# A minibinder for an Hpt domain-containing protein from Aurantibacter

Target sequence: MASFYSLDKVNDIADNDSDFIKVLVQTFLEEIPEDLEQLSSAVESNNKEAAYQVAHKMKPTIELFGLNYFDELLTIQNWGNKTNTVAQVNSELSKVQQSVTNASTELRKDFNL

Starting binder: MSRREREKREREARRVVFSLLQEMEEAFYDAAGGNPSPEDEAAAQEFLKPAAKVLKPLLAAQIANAELLQYYKDNLPEIERKIRRAIMQ

This is the structural model for those sequences.
Amino acid sequence: MASFYSLDKVNDIADNDSDFIKVLVQTFLEEIPEDLEQLSSAVESNNKEAAYQVAHKMKPTIELFGLNYFDELLTIQNWGNKTNTVAQVNSELSKVQQSVTNASTELRKDFNL
Amino acid sequence: MSRREREKREREARRVVFSLLQEMEEAFYDAAGGNPSPEDEAAAQEFLKPAAKVLKPLLAAQIANAELLQYYKDNLPEIERKIRRAIMQ
């Protein structure tokens, strides 16, 4: 059993088609680490609008693959419209980074990618 | 076509298909105000199942047909808006 991602939703929408599931996993591995890098850069440069846009883009995929720390991603998305401090945002970013890294490592291993 | 060009087309086609799935999921999320209930999530999954069955052959067609792929790349924002409207009504 994978501890950092879930394929329950992916399997359901792909009707358990293993070739299509692998396509979705490959795309996750190609896109989400890159999105995370852009999110990290946006937070580091205090660019609240860019952080909003990247976090917004990542949300459906993070939810679809059942990654941990979805609420932390929402905190980062709403940074520009909330009283969240930079310290809080950096703490939330660290958790999202851990989630994506661990899920990606497991996915690569589990799909031999 | 070279191996490098074929690999690039395959990656781009996967991105288009994934973007369409992301837009469908995102539209359901937005319709629920960012806080979907279990009922909202179940409805999204019931919509996404048949959509995924159509998207798989679309992926294969885009890999095989560069003009089709280019059409989707050029029109993706409009297609995403149409999907969003259809879901949110």
């Amino acid at each position: 059993m994978a501890s950092f991602y879930s394929l329950d939703k992916v399997n359901d929408i792909a009707d358990n088609d293993s070739d299509f599931i692998k396509v979705l996993v490959q795309t996750f591995l190609e896109e989400i680490p890159e999105d995370l890098e852009q999110l990290s850069s946006a937070v580091e440069s205090n660019n609240k609008e860019a952080a909003y846009q990247v976090a917004h883009k990542m949300k459906p995929t993070i939810e679809l693959f059942g990654l941990n720390y979805f609420d932390e991603l929402l905190t980062i998305q709403n940074w520009g419209n909330k009283t969240n401090t930079v310290a809080q945002v950096n703490s939330e970013l660290s958790k999202v980074q851990q989630s994506v890294t661990n899920a990606s490592t497991e996915l690569r291993k589990d799909f031999n990618l | 076509m070279s191996r490098r060009e074929r690999e690039k087309r395959e990656r781009e086609a996967r991105r288009v298909v994934f973007s369409l799935l992301q837009e469908m999921e995102e539209a359901f999320y937005d319709a629920a105000g960012g806080n979907p209930s279990p009922e909202d999530e179940a409805a999204a999954q019931e919509f996404l199942k048949p959509a995924a069955k159509v998207l798989k052959p679309l992926l294969a067609a885009q890999i095989a047909n560069a003009e089709l792929l280019q059409y989707y790349k050029d029109n993706l924002p409009e297609i995403e808006r149409k999907i969003r409207r259809a879901i949110m009504q």

All structures and effects described here are a model's predictions, and none has been measured.

## 1. R14L/L21Y/K49R

If R14L/L21Y/K49R is applied to the binder, predicted binding goes down. In the parent, here the starting design, Arg14 forms a salt bridge with target Glu30, Leu21 grazes target Leu24, and Lys49 pairs with target Asp12. Leucine cannot keep the Glu30 bridge, but the mutant has no reliable pose to confirm a cause.

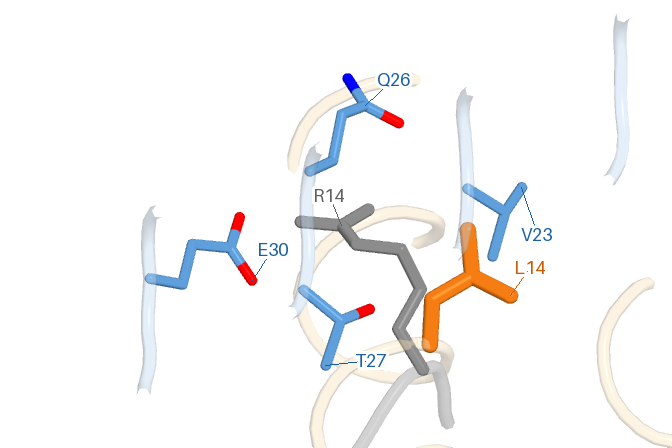
R14L laid onto the parent's pose near target Val23, Gln26, Thr27 and Glu30, with the old side chain gray, the new one orange and target residues blue. Each close-up shows one of several predicted models, with close polar atoms joined by dashes; the discussion ignores those that don't recur across predictions.

## 2. Q45M/A52M

The Q45M/A52M mutant, modelled with the target, is seemingly a weaker binder. Both original residues lie against target Ile13, and Gln45 also meets target Lys9. Methionine could suit such a surface, but its placement is uncertain and the loss goes unexplained.

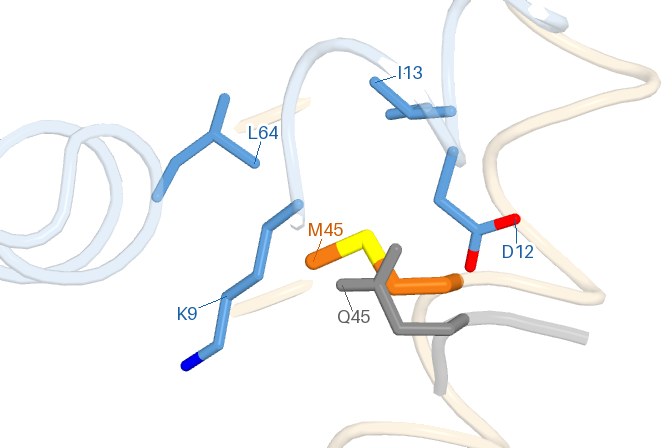
Q45M beside target Lys9, Asp12, Ile13 and Leu64.

## 3. V17A/L48K/K49Y

With V17A/L48K/K49Y in place, predicted binding falls. The swaps shrink the side chain on target Phe20, put a charge against target Ile13 and remove the partner of target Asp12. Any could hurt, and no dependable pose emerges.

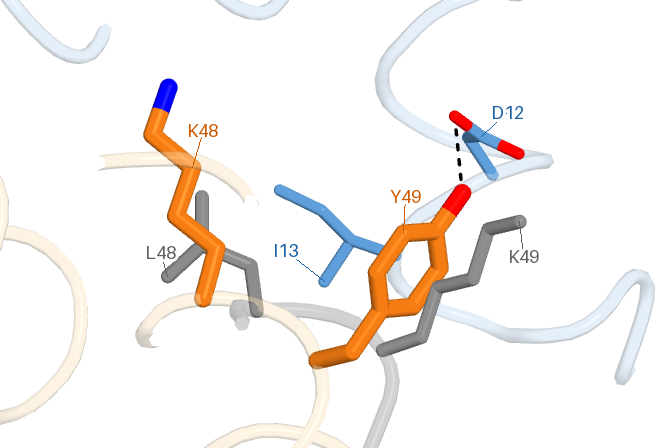
K49Y and L48K beside target Asp12 and Ile13.

## 4. R11M/F18I/L48F

Assuming the binder acquires R11M/F18I/L48F, the complex is expected to be less stable. In the parent, Arg11 touches target Glu30, Leu48 touches target Ile13, and Phe18 covers target Leu24, Thr27 and Thr61. Isoleucine may be too small for that patch, though the model cannot place this mutant with confidence.

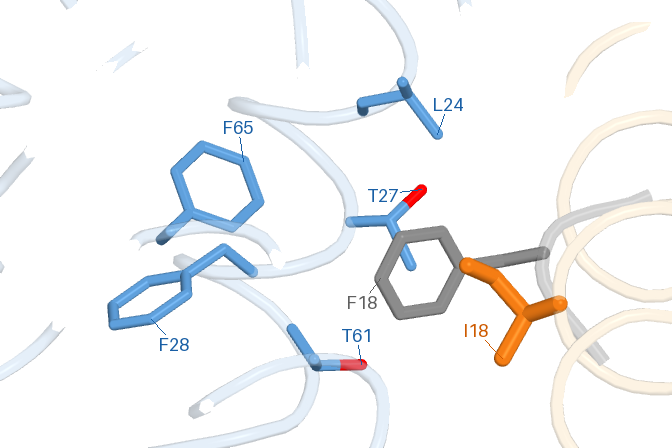
F18I among target Leu24, Thr27, Phe28, Thr61 and Phe65.

## 5. Q22D/E41K

What Q22D/E41K does, in the model, is reduce binding. Lys41 should relieve the repulsion between Glu41 and target Glu63, while the shorter Asp22 may miss Gln22's hydrogen bond to target Thr61. The pose is too uncertain to check either idea.

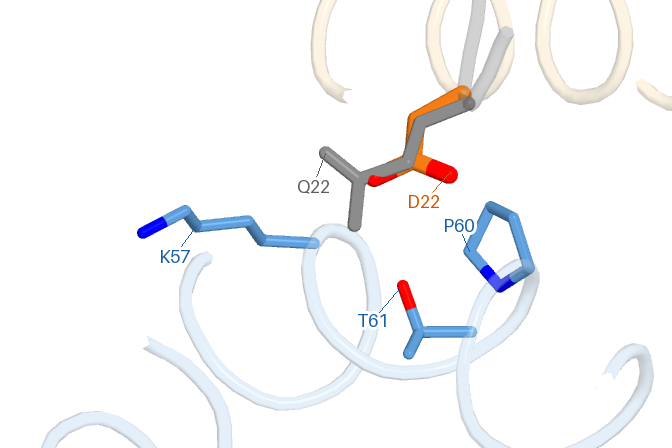
Q22D near target Lys57, Pro60 and Thr61.

## 6. E26D/Q45E

E26D/Q45E on the binder: predicted binding down against the parent, with no settled pose. Shortening Glu26 may cost its hydrogen bond to target His56, and Glu45 brings a negative charge near target Asp12.

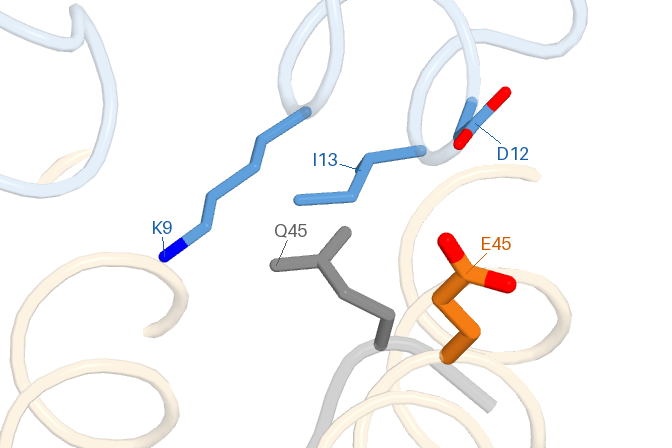
Q45E beside target Lys9, Asp12 and Ile13.

## 7. K49Y/K56R

If K49Y/K56R is applied, binding is predicted to go down. The parent's lysines pair with target Asp12 and Asp17, respectively. Arginine keeps its charge and tyrosine does not, so position 49 is a suspect, but there is no trustworthy pose to inspect.

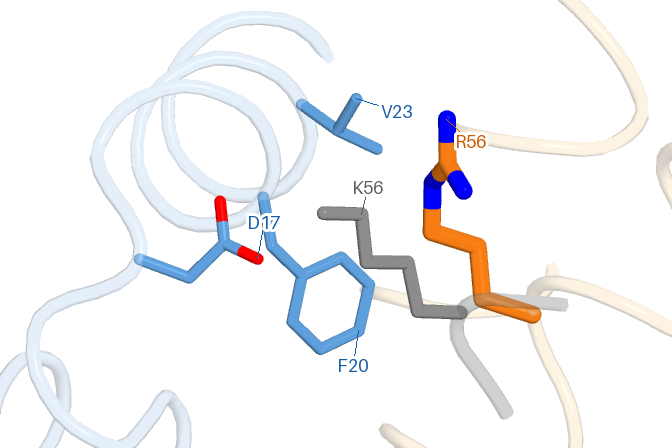
K56R laid onto the parent's pose near target Asp17, Phe20 and Val23.

## 8. K49R

The modelled K49R mutant is seemingly a stronger binder, and becomes the parent. Arg49, on the second helix, keeps the salt bridge to target Asp12, adds a hydrogen bond to that residue's backbone and rests on target Ile13. Its broad guanidinium group probably makes this possible. The loss in mutant 1 therefore likely came from the other swaps.

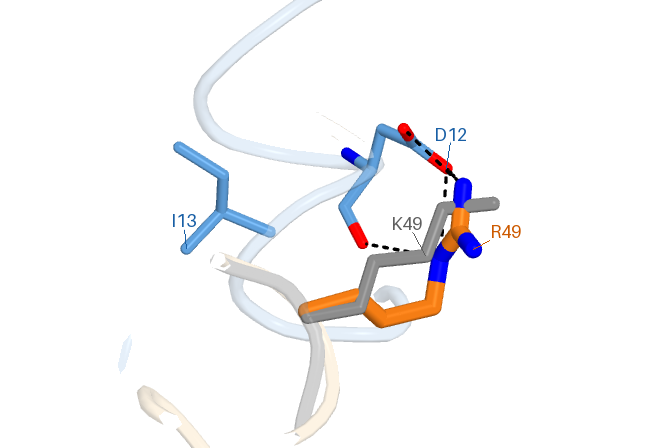
K49R beside target Asp12 and Ile13.

## 9. E26Q

With E26Q in place, predicted binding rises, and the swap is carried forward. Like glutamate, Gln26 on the first helix hydrogen-bonds to target His56 and lies against target Pro60. Elsewhere, Arg49 loses its backbone bond and Lys53 its bridge to target Asp15. The contacts do not explain the gain, though this site evidently needs no negative charge.

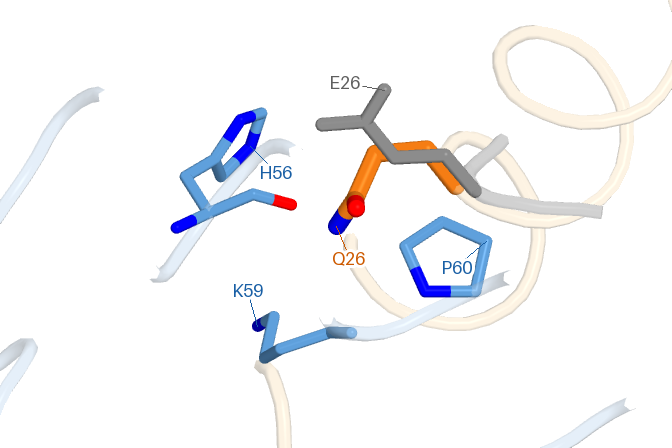
E26Q near target His56, Lys59 and Pro60.

## 10. Y29I/Q45M/K56M

Assuming the binder acquires Y29I/Q45M/K56M, the predicted complex is far less stable and has no reliable pose. The swaps remove Tyr29's ring from target Lys59, Glu63 and Phe70, Gln45's hydrogen bonds to target Lys9 and Asp12, and Lys56's bridge to target Asp17. Their costs cannot be separated.

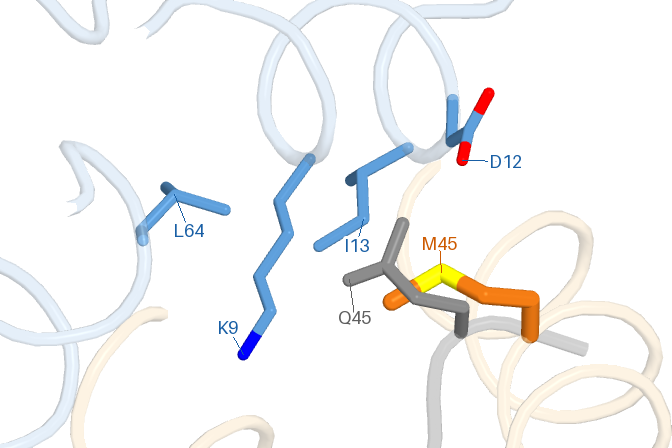
Q45M near target Lys9, Asp12, Ile13 and Leu64.

## 11. R14E

What R14E does is sharply reduce predicted binding. Arg14 lies along target Val23 and Gln26 and pairs with Glu30. The mutant's pose is unresolved, but reversing the charge probably turns attraction into repulsion. Mutant 1 also lost this positive charge and fared worse.

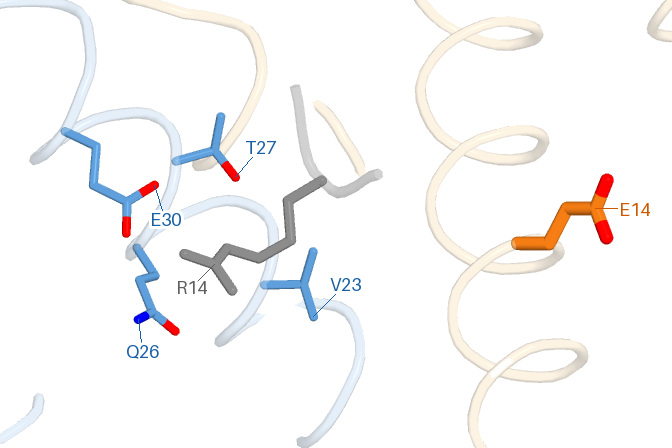
R14E laid onto the parent's pose near target Val23, Gln26, Thr27 and Glu30.

## 12. E25L/D40E

E25L/D40E on the binder: predicted binding far up, giving a new parent. Leu25 keeps glutamate's contact with target Pro60 and also reaches target Leu64, while position 40 makes no lasting target contact in either form. A nonpolar side chain on a nonpolar patch is a plausible explanation, but neither swap is tested alone.

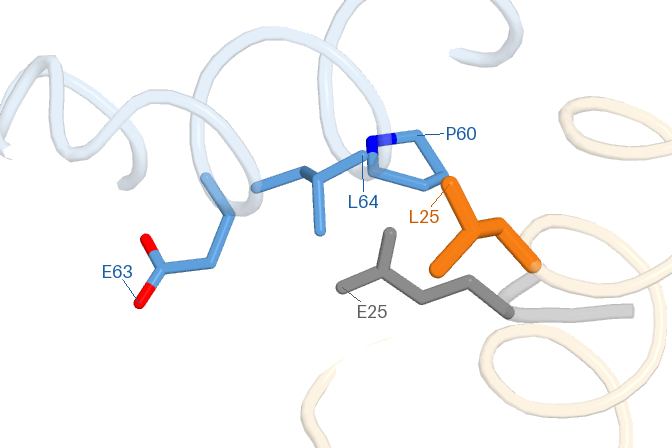
E25L beside target Pro60, Glu63 and Leu64.

## 13. Q45R

If Q45R is applied, predicted binding goes down steeply. Gln45 hydrogen-bonds to target Asp12 and the backbone of Lys9. Arginine gains a bridge to Asp12 and contact with Ile13, but gives up the backbone bond and sits close to the positive Lys9. Those costs apparently outweigh the new bridge.

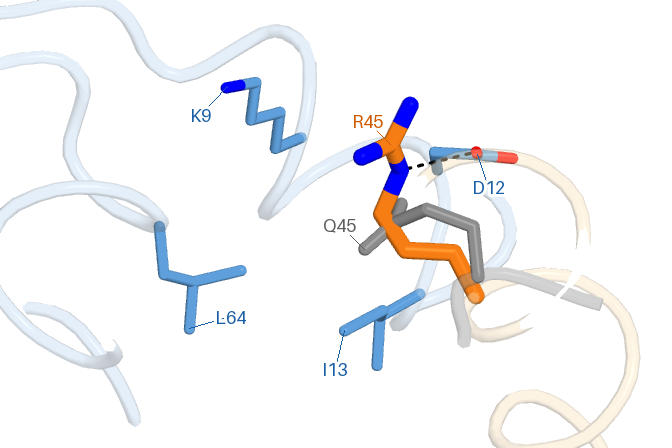
Q45R beside target Lys9, Asp12, Ile13 and Leu64.

## 14. K53Q/L59A

The modelled K53Q/L59A mutant is seemingly a weaker binder. Gln53 trades contact with target Asp15 for a hydrogen bond to the backbone of target Ile13, and Ala59 hardly reaches target Val23, where leucine rested. Binder Leu21 also leaves target Ile13 and Leu24, so thinner nonpolar packing may contribute.

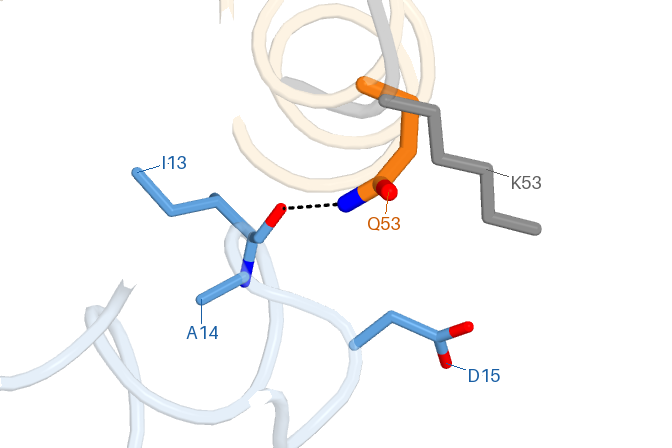
K53Q near target Ile13, Ala14 and Asp15.

## 15. Q45M/A52L/V54A

With Q45M/A52L/V54A in place, predicted binding falls a long way. Met45 touches target Lys9 and Ile13 without glutamine's hydrogen bonds, and Leu52 presses on target Ile13 and Phe20, which alanine only grazed. Position 54 has no steady target contact, so any effect there is probably indirect. Binder Phe18 and Leu21 both lose target Leu24.

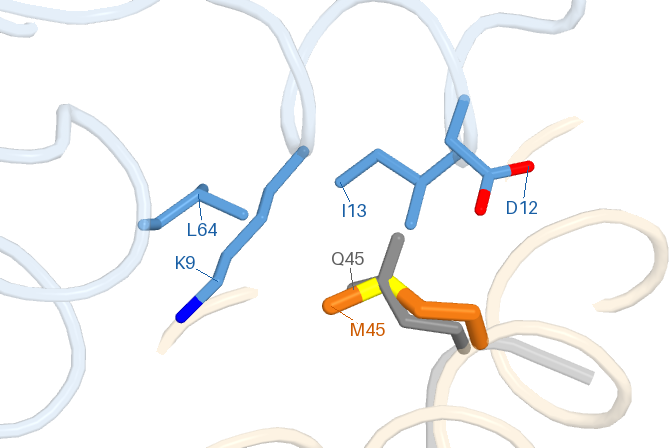
Q45M alongside target Lys9, Asp12, Ile13 and Leu64.

## 16. A52L

Assuming the binder acquires A52L alone, the complex is predicted to be about as stable as before, so the parent stays. Leu52 fills space against target Ile13, Ala14 and Phe20, but binder Val17 loses Phe20, Leu21 loses Ile13, and Gln45 loses its backbone bond to Lys9. The gains and losses seem to cancel.

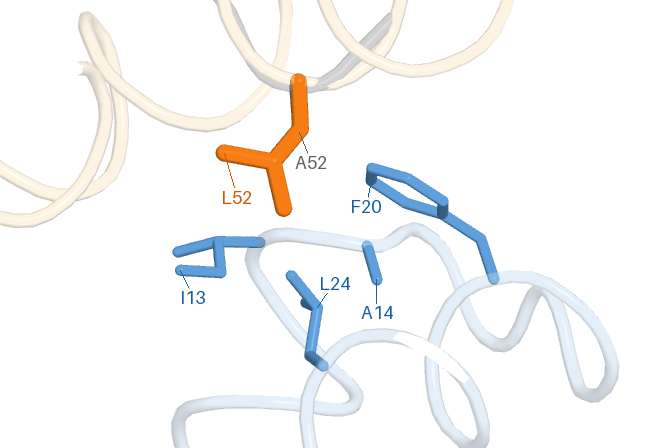
A52L among target Ile13, Ala14, Phe20 and Leu24.

## 17. F18W/Q45M/A52L

What F18W/Q45M/A52L does is boost predicted binding, and all three swaps are kept. Trp18 retains target Thr27, Phe28, Thr61 and Phe65, and exchanges Leu24 for Glu31. Met45 lies across target Lys9, Asp12 and Ile13, and Leu52 sits as in mutant 16. The larger ring may suit this broad patch. However, mutant 15 shares Q45M/A52L and also carries V54A, so comparing the two does not isolate tryptophan.

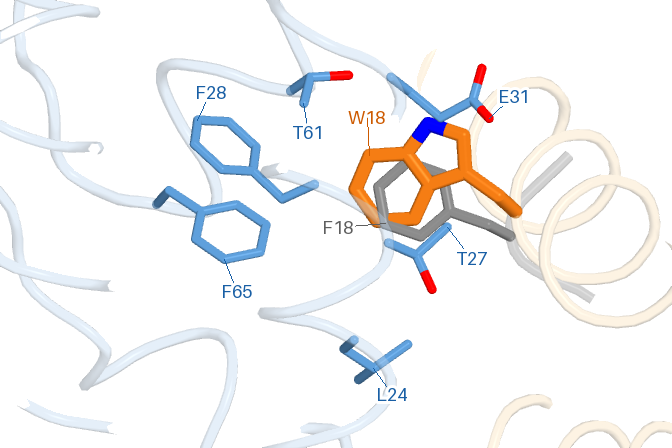
F18W among target Leu24, Thr27, Phe28, Glu31, Thr61 and Phe65.

## 18. E41D

E41D on the binder: predicted binding roughly flat, and the parent stays. Glu41 now pairs with target Lys9, whereas the shorter aspartate loses that bridge and sits near the like-charged target Glu63. Binder Tyr29 shifts from Glu63 to hydrogen-bond with target Lys59. Either this compensates or the bridge matters little.

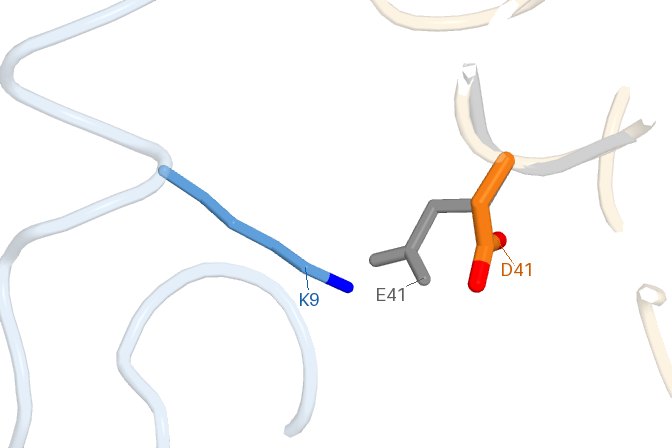
E41D near target Lys9.

## 19. R11K/E41K/K56H

If R11K/E41K/K56H is applied, predicted binding goes far down. Lys11 loses arginine's bridges to target Glu30 and Glu34. His56 on the binder keeps target Phe20 but loses the bridge to Asp17. Lys41 switches partners from target Lys9 to Glu63, which apparently cannot offset the losses.

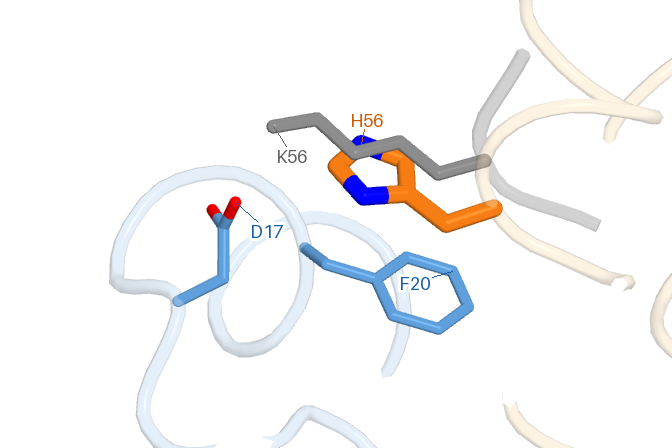
K56H beside target Asp17 and Phe20.

## What this target wants from a binder

The best design is mutant 17, which carries F18W/E25L/E26Q/D40E/Q45M/K49R/A52L. It has a confidently modelled interface and is predicted to bind far better than the start.

Final binder: MSRREREKREREARRVVWSLLQEMLQAFYDAAGGNPSPEEEAAAMEFLRPALKVLKPLLAAQIANAELLQYYKDNLPEIERKIRRAIMQ

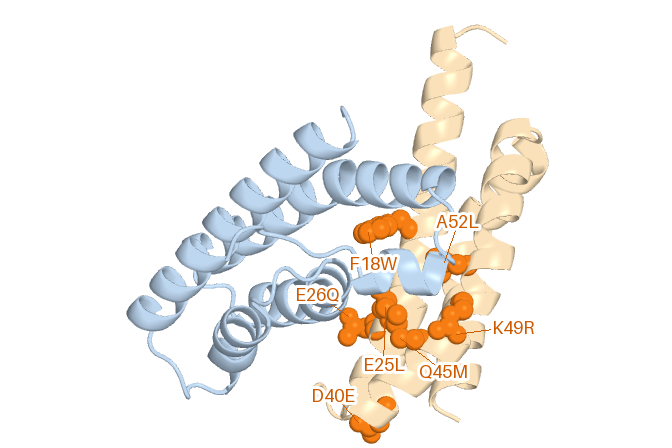
The whole final complex, with the target pale blue, the binder pale orange and side chains that differ from the start as orange spheres.

The predictions favor long, positive side chains facing the target's acidic residues. On the first helix, Arg11, Arg14 and Arg15 meet target Glu30, Glu31 and Glu34. On the second, Arg49, Lys53 and Lys56 meet target Asp12, Asp15 and Asp17. Single swaps support positions 14 and 49 most directly.

They also favor a large aromatic at 18, against target Phe28 and Phe65, and nonpolar residues at 45, 48 and 52 around target Ile13, although Leu52 alone adds no clear benefit. Leu25 accompanies a large predicted gain, but its contacts are not prominent in the final model. Gln22 hydrogen-bonds to target Thr61, and Gln26 and Asp30 to target His56, with the neutral amide preferred at 26. Tyr29 covers target Pro60 and Phe70.

The predictions argue most clearly against glutamate at 14 and arginine at 45, each near a like charge. Evidence from combined swaps also cautions against removing the positive charge at 49 or 56, or shrinking the side chains at 18, 29 and 59.